Design review: a nanobody against the DnaA N-terminal domain

The binder covers a patch of its target where a strand edge meets neighbouring helices. The strand and the loops beside it are rich in nonpolar side chains, while the helices add positive charge and a histidine. The target is the DnaA N-terminal domain-containing protein from Bacteria; DnaA is the protein that initiates bacterial chromosome replication. The binder is a nanobody (VHH). Everything below is computed, not measured: the complexes were modelled, and the effects on binding were predicted by scoring those models.

Target sequence: MPNKTKTASGGKEGALWELQRVLSTEFSKYVLAHPELDVQIPDGAQIVFHMEDNPEFNRWARKVAHSQMAKNQPMIVIKVAGLSPVPPSRLINPQVDLSPAT
Starting binder sequence: QVQLAETGGGLVQPGGARTLSCAASESVRSMELIGWYRQAPGKPRELVAEISKGGDLEYGDSLKGRFTISRDNAANTVNLQMNNLAPEDTALYYCNALVELRFFSFDYWGQGTQVTVSS

Folding the sequences together gives this model.
């Protein structure tokens, strides 16, 4: 069985860390739009994400958090159903000039 | 507020066996996850075993085959049977529960019970 404590070099664990980074970024954006949630998150809490259809990520994320937490640090789990599609570009009528230099 | 109380720790000889028990102030059946972690001095806290609400089991990598977790709904406890104990199993063993609250799920921890494997 693979050793779950190995540091990823860009394989499966690298994809798990990338998903964690994306979820953290999206949650920060969500909280900025919903400031009432900030008051309900315990100060200093470790935030851990849980994605409904990704049990491998869920087990990994919780284990990593517990290995890194201070003994008395609270941990909360934020459940998400998934990620919305990336929105379209916000550029309006970009002017692209591909002409060679004269 | 969920309270967790561990019992069953103590000194044990190498190759010996021991059962740890975690009593909970709320129904263990209703918890999203409940189980055991351990921490040896100078080492990070690691998963030993846990049970999901749906009954799925997970064990720490080096521990399967020697350790067995079970939930006793009648006693409202979660038990860890440890067999063939070795000095590297010496650690403070914590009960842990993940409980669903209104806006998020929250981790609760017991105070821990020490298991010491001599020699």

Residues are numbered sequentially along each chain, not by an antibody scheme. In the starting model, the binder's CDR3 did most of the work. Its Phe103, Phe104 and Phe106 lay against target Gln40, Pro74 and Ile76, and its Leu98 touched target Arg62 and Val77. Binder Ser105 and Asp107 paired backbone to backbone with target Val77 and Met75. Acidic binder residues faced basic target ones: Glu32 and Glu100 with Lys79, Glu50 and Asp107 with Arg62, and Glu58 with Arg59. This starting design was the first incumbent.

Trial 1. The double mutation L98I/F104Y, in CDR3, lowered predicted affinity, and the incumbent stayed. Leu98 had touched target Arg62 and Val77, and Phe104 had covered Gln40 and Ile76. Neither new side chain was placed reliably by the model. The added hydroxyl of Tyr may have suited the nonpolar part of this surface poorly, but the trial cannot separate the two changes.

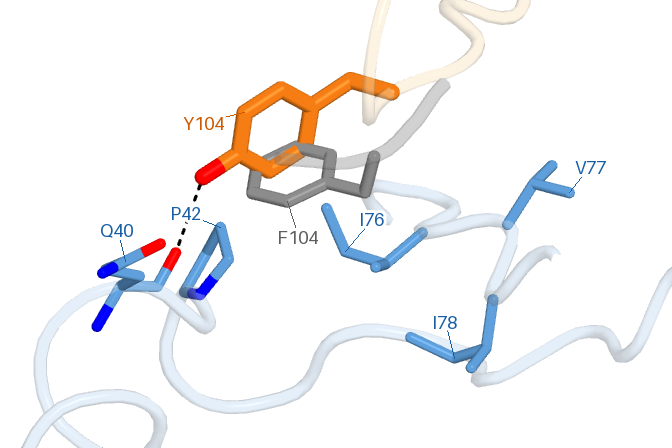
Close-up of F104Y, with the old side chain in gray, the new one in orange, and target residues Gln40, Pro42, Ile76, Val77 and Ile78 in blue. Only one of the repeated predictions is pictured each time, with dashes for its possible hydrogen bonds; the description keeps to bonds found in a majority of the models.

Trial 2. D107F, near the end of CDR3, was disfavored by the calculation, so the incumbent was kept. Asp107 had formed a salt bridge with target Arg62, a hydrogen bond to His66 and a backbone pairing with Met75. Phe cannot replace the negative charge, and losing it probably outweighed any gain in nonpolar surface. The pose of Phe107 was itself uncertain.

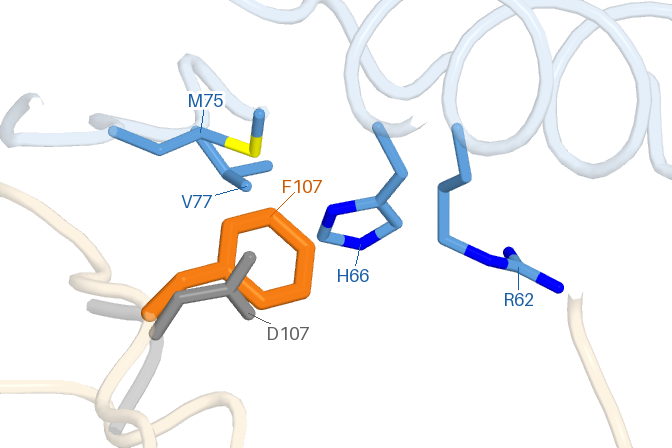
Close-up of D107F beside target residues Arg62, His66, Met75 and Val77.

Trial 3. With F103L/F104V, two neighbouring CDR3 aromatics became smaller aliphatics, and the modelled interface deteriorated. The incumbent was unchanged. Phe103 had rested on target Gln40, and Phe104 on Gln40 and Ile76; the replacements had no dependable placement. Reduced side-chain size is a plausible reason, though the share owed to each mutation is unknown.

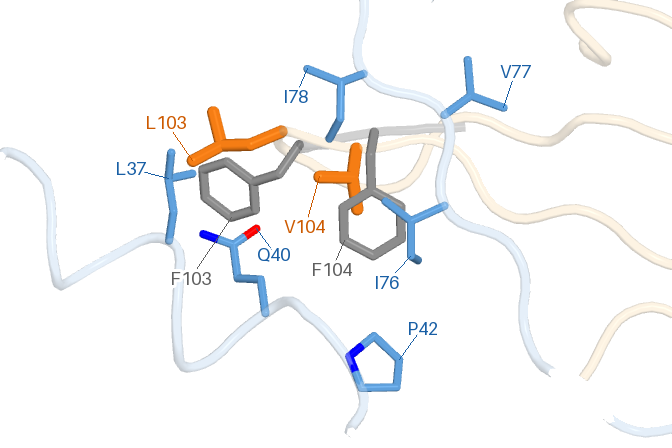
Close-up of F103L and F104V near target residues Leu37, Gln40, Pro42, Ile76, Val77 and Ile78.

Trial 4. F103I/S105V was computed to be unfavorable, and the incumbent held. Phe103 had covered target Gln40, while Ser105 had paired through its backbone with Val77 on the target strand. Neither substitute was positioned with confidence. Losing an aromatic ring at 103 and adding bulk at 105 could each have contributed, and the pair cannot be untangled here.

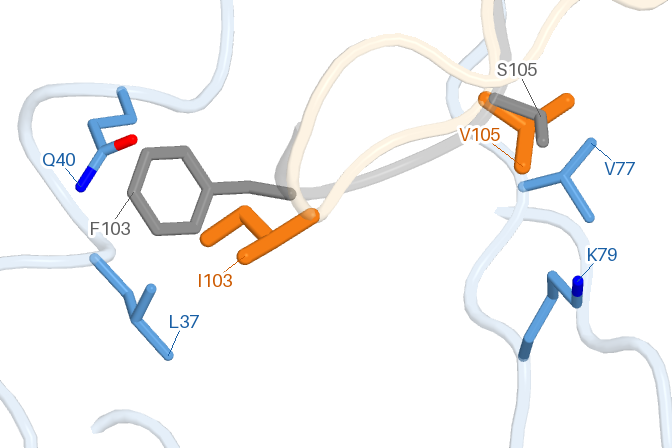
Close-up of F103I and S105V, with target residues Leu37, Gln40, Val77 and Lys79.

Trial 5. F106M, a single change in CDR3, gave higher predicted affinity and became the new incumbent. Phe106 had leaned on target Pro74 and Ile76; Met106 instead touched Pro42, another nonpolar residue. Met is nonpolar but more flexible than Phe, which may have helped it settle here. The shift in contacts does not by itself explain the gain.

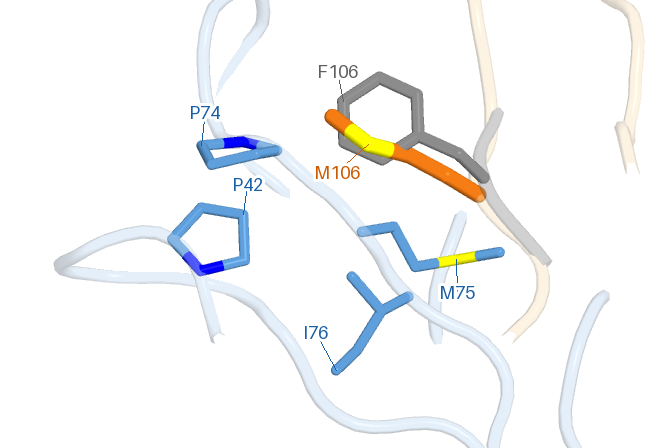
Close-up of F106M, with target residues Pro42, Pro74, Met75 and Ile76.

Trial 6. L98F, tested on the incumbent carrying Met106, caused a large drop in predicted affinity and was not carried forward. Leu98 sat against target Val77, whereas the model offered no trustworthy position for Phe98. Both side chains are nonpolar, so the likelier problem is the size or shape of the ring.

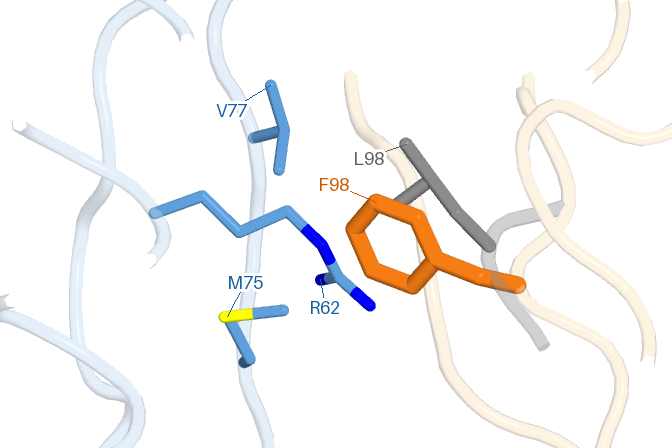
Close-up of L98F, with target residues Arg62, Met75 and Val77.

Trial 7. S105I was strongly disfavored by the calculation, leaving the incumbent in place. Ser105 is a small CDR3 residue whose backbone paired with that of target Val77. With Ile there, the local pose was no longer reliable. The larger side chain may have interfered with that close backbone pairing.

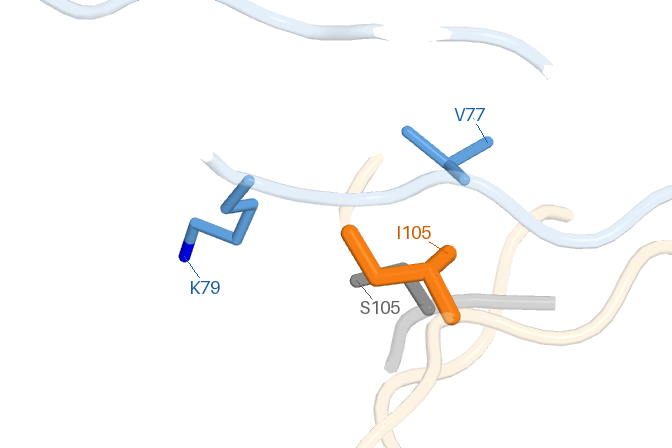
Close-up of S105I, with target residues Val77 and Lys79.

Trial 8. S105L, at the same position, also made the modelled interface much worse, and the incumbent remained. The contact at stake was again the backbone pairing with target Val77, and Leu105 could not be placed with confidence. Leu and Ile differ in shape but are both much bulkier than Ser, so size is a reason that fits both results.

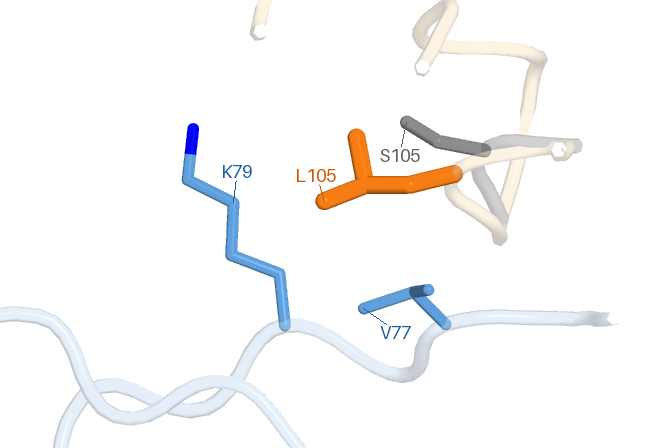
Close-up of S105L, with target residues Val77 and Lys79.

Trial 9. F104A cut predicted affinity sharply, and the incumbent was retained. Phe104 had covered target Gln40, Ile41 and Ile76 from the middle of CDR3. Ala keeps the nonpolar character but removes the ring, so it probably left much of that surface uncovered. Its exact pose was unclear. Here the change stood alone, so the loss belongs to position 104.

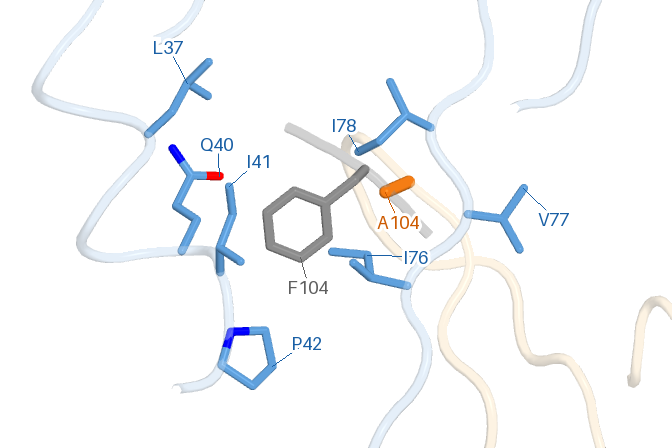
Close-up of F104A, with target residues Leu37, Gln40, Ile41, Pro42, Ile76, Val77 and Ile78.

Trial 10. N96W, at the start of CDR3, left predicted affinity essentially unchanged, so the incumbent stayed. Asn96 had made a hydrogen bond to target Arg62; Trp96 instead lay against Arg62, His66 and Met75. Elsewhere, binder Phe103 gained contact with target Leu37, and the Asp107 side chain exchanged its hydrogen bond to His66 for one to the backbone of Met75. The new contacts may simply have offset the lost ones.

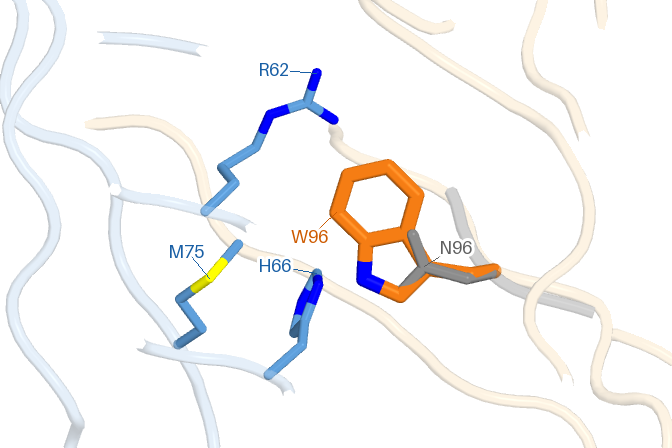
Close-up of N96W, with target residues Arg62, His66 and Met75.

Trial 11. N96S/F103W improved the modelled interface and became the incumbent. Ser96 made no lasting contact with the target, in place of the hydrogen bond from Asn96 to Arg62. Trp103 touched target Glu36 and Leu37 as well as Gln40, the one residue Phe103 had reached. A salt bridge also appeared between binder Asp61 and target Lys63. The wider aromatic surface of Trp is a reasonable explanation, but the two mutations were not tested apart.

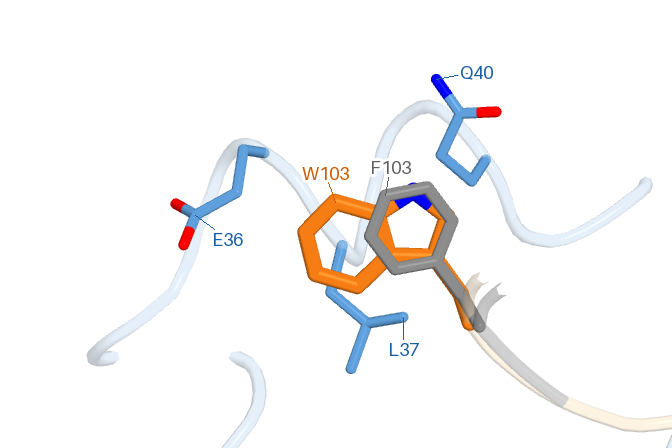
Close-up of F103W, with target residues Glu36, Leu37 and Gln40.

Trial 12. F104N/D107E was computed to be highly unfavorable, and the incumbent did not change. Phe104 now covered a broad, mostly nonpolar surface: target Leu37, Gln40, Ile41, Pro42, Ile76 and Ile78. Asp107 was held at Met75 by backbone pairing and a side-chain hydrogen bond to that residue's backbone. Neither replacement had a dependable pose. Polar Asn is a poor match for the surface under Phe104, though D107E may also have contributed.

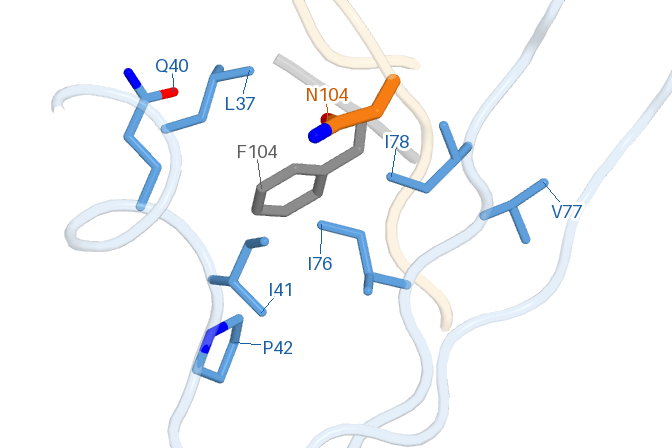
Close-up of F104N, with target residues Leu37, Gln40, Ile41, Pro42, Ile76, Val77 and Ile78.

Trial 13. D107F, the mutation of Trial 2, was now applied to the incumbent with Ser96, Trp103 and Met106. Predicted affinity increased by a large margin, and the mutation was carried forward. Phe107 kept the backbone pairing with target Met75 and touched His66, Met75 and Val77. Binder Trp109 gained contact with Met69, while binder Tyr37 lost its hydrogen bond to His66. In this incumbent Asp107 no longer formed a salt bridge with Arg62, so Phe may have had less to replace. Which earlier change mattered was not tested.

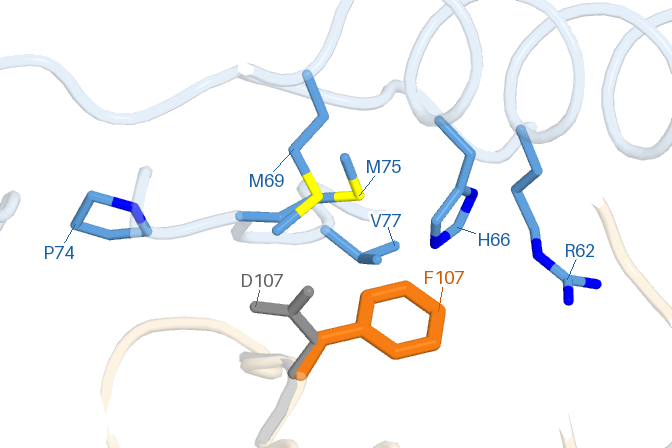
Close-up of D107F, with target residues Arg62, His66, Met69, Pro74, Met75 and Val77.

Trial 14. W103H/M106F greatly lowered predicted affinity, and the incumbent was kept. Trp103 had covered target Glu36, Leu37 and Gln40, and Met106 had touched Ile76. Neither new residue was confidently placed. His is smaller and more polar than Trp, which could have weakened the contact at 103, but the return to Phe at 106 may share the blame.

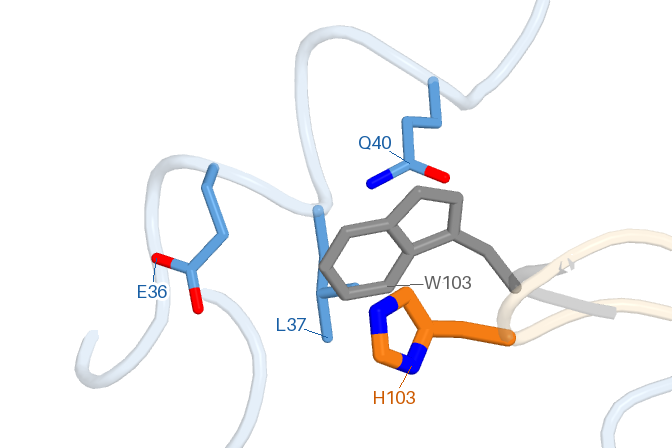
Close-up of W103H, with target residues Glu36, Leu37 and Gln40.

Trial 15. E50W, in CDR2, was heavily disfavored by the calculation, and the incumbent stood. Glu50 had formed a salt bridge with target Arg62; Trp50 made only marginal contact with it. Binder Phe104 also lost its contacts with Leu37 and Ile78. The likeliest reason is the loss of a negative charge opposite a positive one.

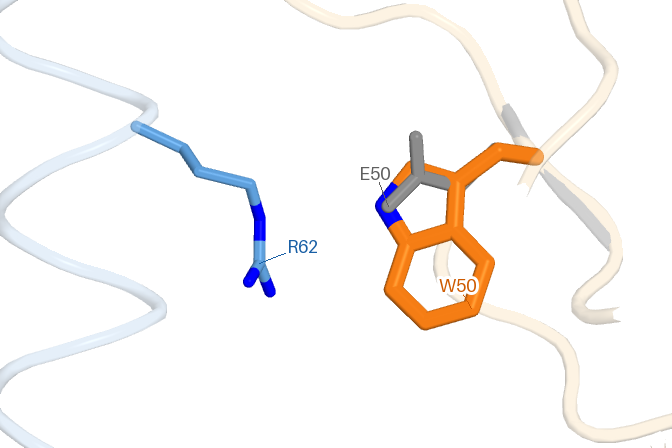
Close-up of E50W, with target residue Arg62.

Trial 16. F107V led to lower predicted affinity and was not adopted. Phe107 had touched target His66, Met75 and Val77. Val107 preserved the backbone pairing with Met75 and still touched that residue, but not the other two. Val is smaller and has no ring, so it probably could not reach as far.

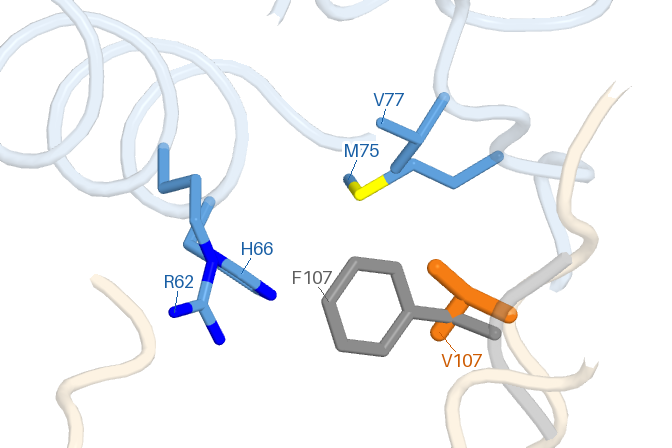
Close-up of F107V, with target residues Arg62, His66, Met75 and Val77.

Trial 17. L98F, repeated on the improved incumbent, was again computed to be far less favorable, so Leu98 remained. As before, Leu98 rested on target Val77 and Phe98 had no reliable pose. The repeat suggests that the difficulty with a bulky ring here did not depend on the intervening mutations.

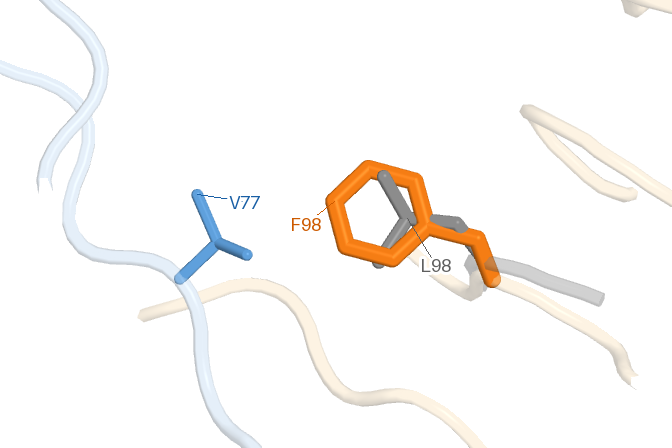
Close-up of L98F, with target residue Val77.

Trial 18. F107Y produced no meaningful change in predicted affinity, and the incumbent was retained. Tyr107 kept every modelled contact of Phe107: His66, Met75 and Val77, plus the backbone pairing with Met75. The two differ only by a hydroxyl, which apparently neither helped nor hurt.

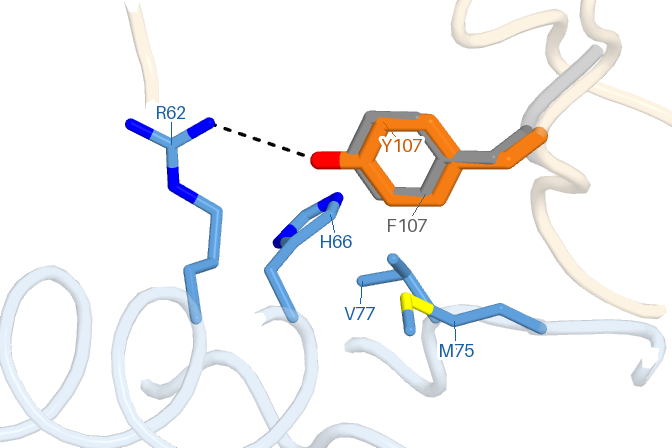
Close-up of F107Y, with target residues Arg62, His66, Met75 and Val77.

Trial 19. F104E/F107Y badly weakened the modelled interface, and the incumbent stayed in place. Phe104 had covered target Leu37, Gln40, Ile41, Pro42, Ile76 and Ile78; neither new side chain was placed with confidence. Since F107Y alone had been neutral, F104E is the probable cause, consistent with putting a charge against a largely nonpolar surface.

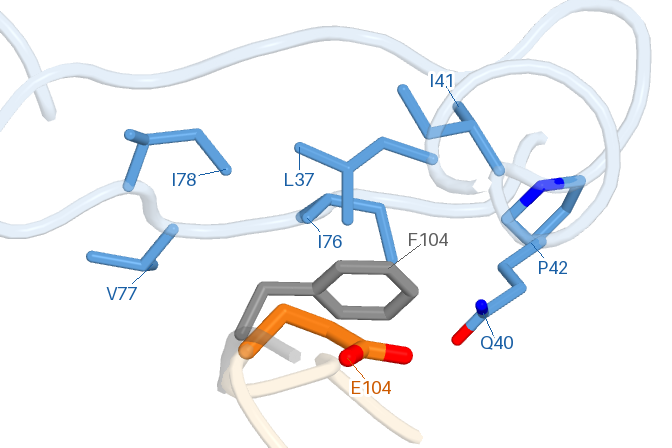
Close-up of F104E, with target residues Leu37, Gln40, Ile41, Pro42, Ile76, Val77 and Ile78.

The best design overall was the incumbent set in Trial 13, carrying N96S/F103W/F106M/D107F. Its predicted affinity was far higher than that of the start, and its interface was modelled with confidence. Whether it binds in reality is unknown.

Final binder sequence: QVQLAETGGGLVQPGGARTLSCAASESVRSMELIGWYRQAPGKPRELVAEISKGGDLEYGDSLKGRFTISRDNAANTVNLQMNNLAPEDTALYYCSALVELRWFSMFYWGQGTQVTVSS

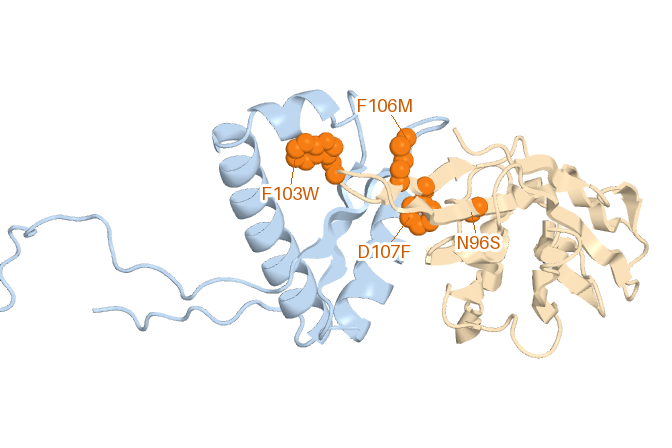
The whole final complex, with the target in pale blue, the binder in pale orange, and the side chains that differ from the start as orange spheres.

What this target wants from a binder

The predictions favor a CDR3 that lies along the target strand around Met75 to Ile78 and fills the nonpolar surface beside it. Position 104 is the clearest anchor. It calls for Phe: Ala alone was much worse, and the polar, charged or smaller alternatives also fared badly, though always alongside another mutation. Position 98 favors Leu, and Phe should be avoided there. Position 105 favors a small residue such as Ser, whose backbone pairs with Val77; Ile and Leu were both costly.

Position 107 favors an aromatic residue in the final setting, with Phe and Tyr equivalent and Val weaker. The same Phe was unfavorable in the starting design, so this preference depends on the rest of the binder. Met was favored over Phe at 106. Trp looks promising at 103, where it can cover Glu36, Leu37 and Gln40, but it arrived together with N96S. Position 96 seems tolerant, since Trp there was neutral.

Around this core, the target's basic residues call for acidic partners. Glu50 opposite Arg62 should be kept, as Trp in its place was strongly disfavored. Binder Glu32 opposite Lys79 and Asp61 opposite Lys63 fit the same pattern, but neither was tested by mutation.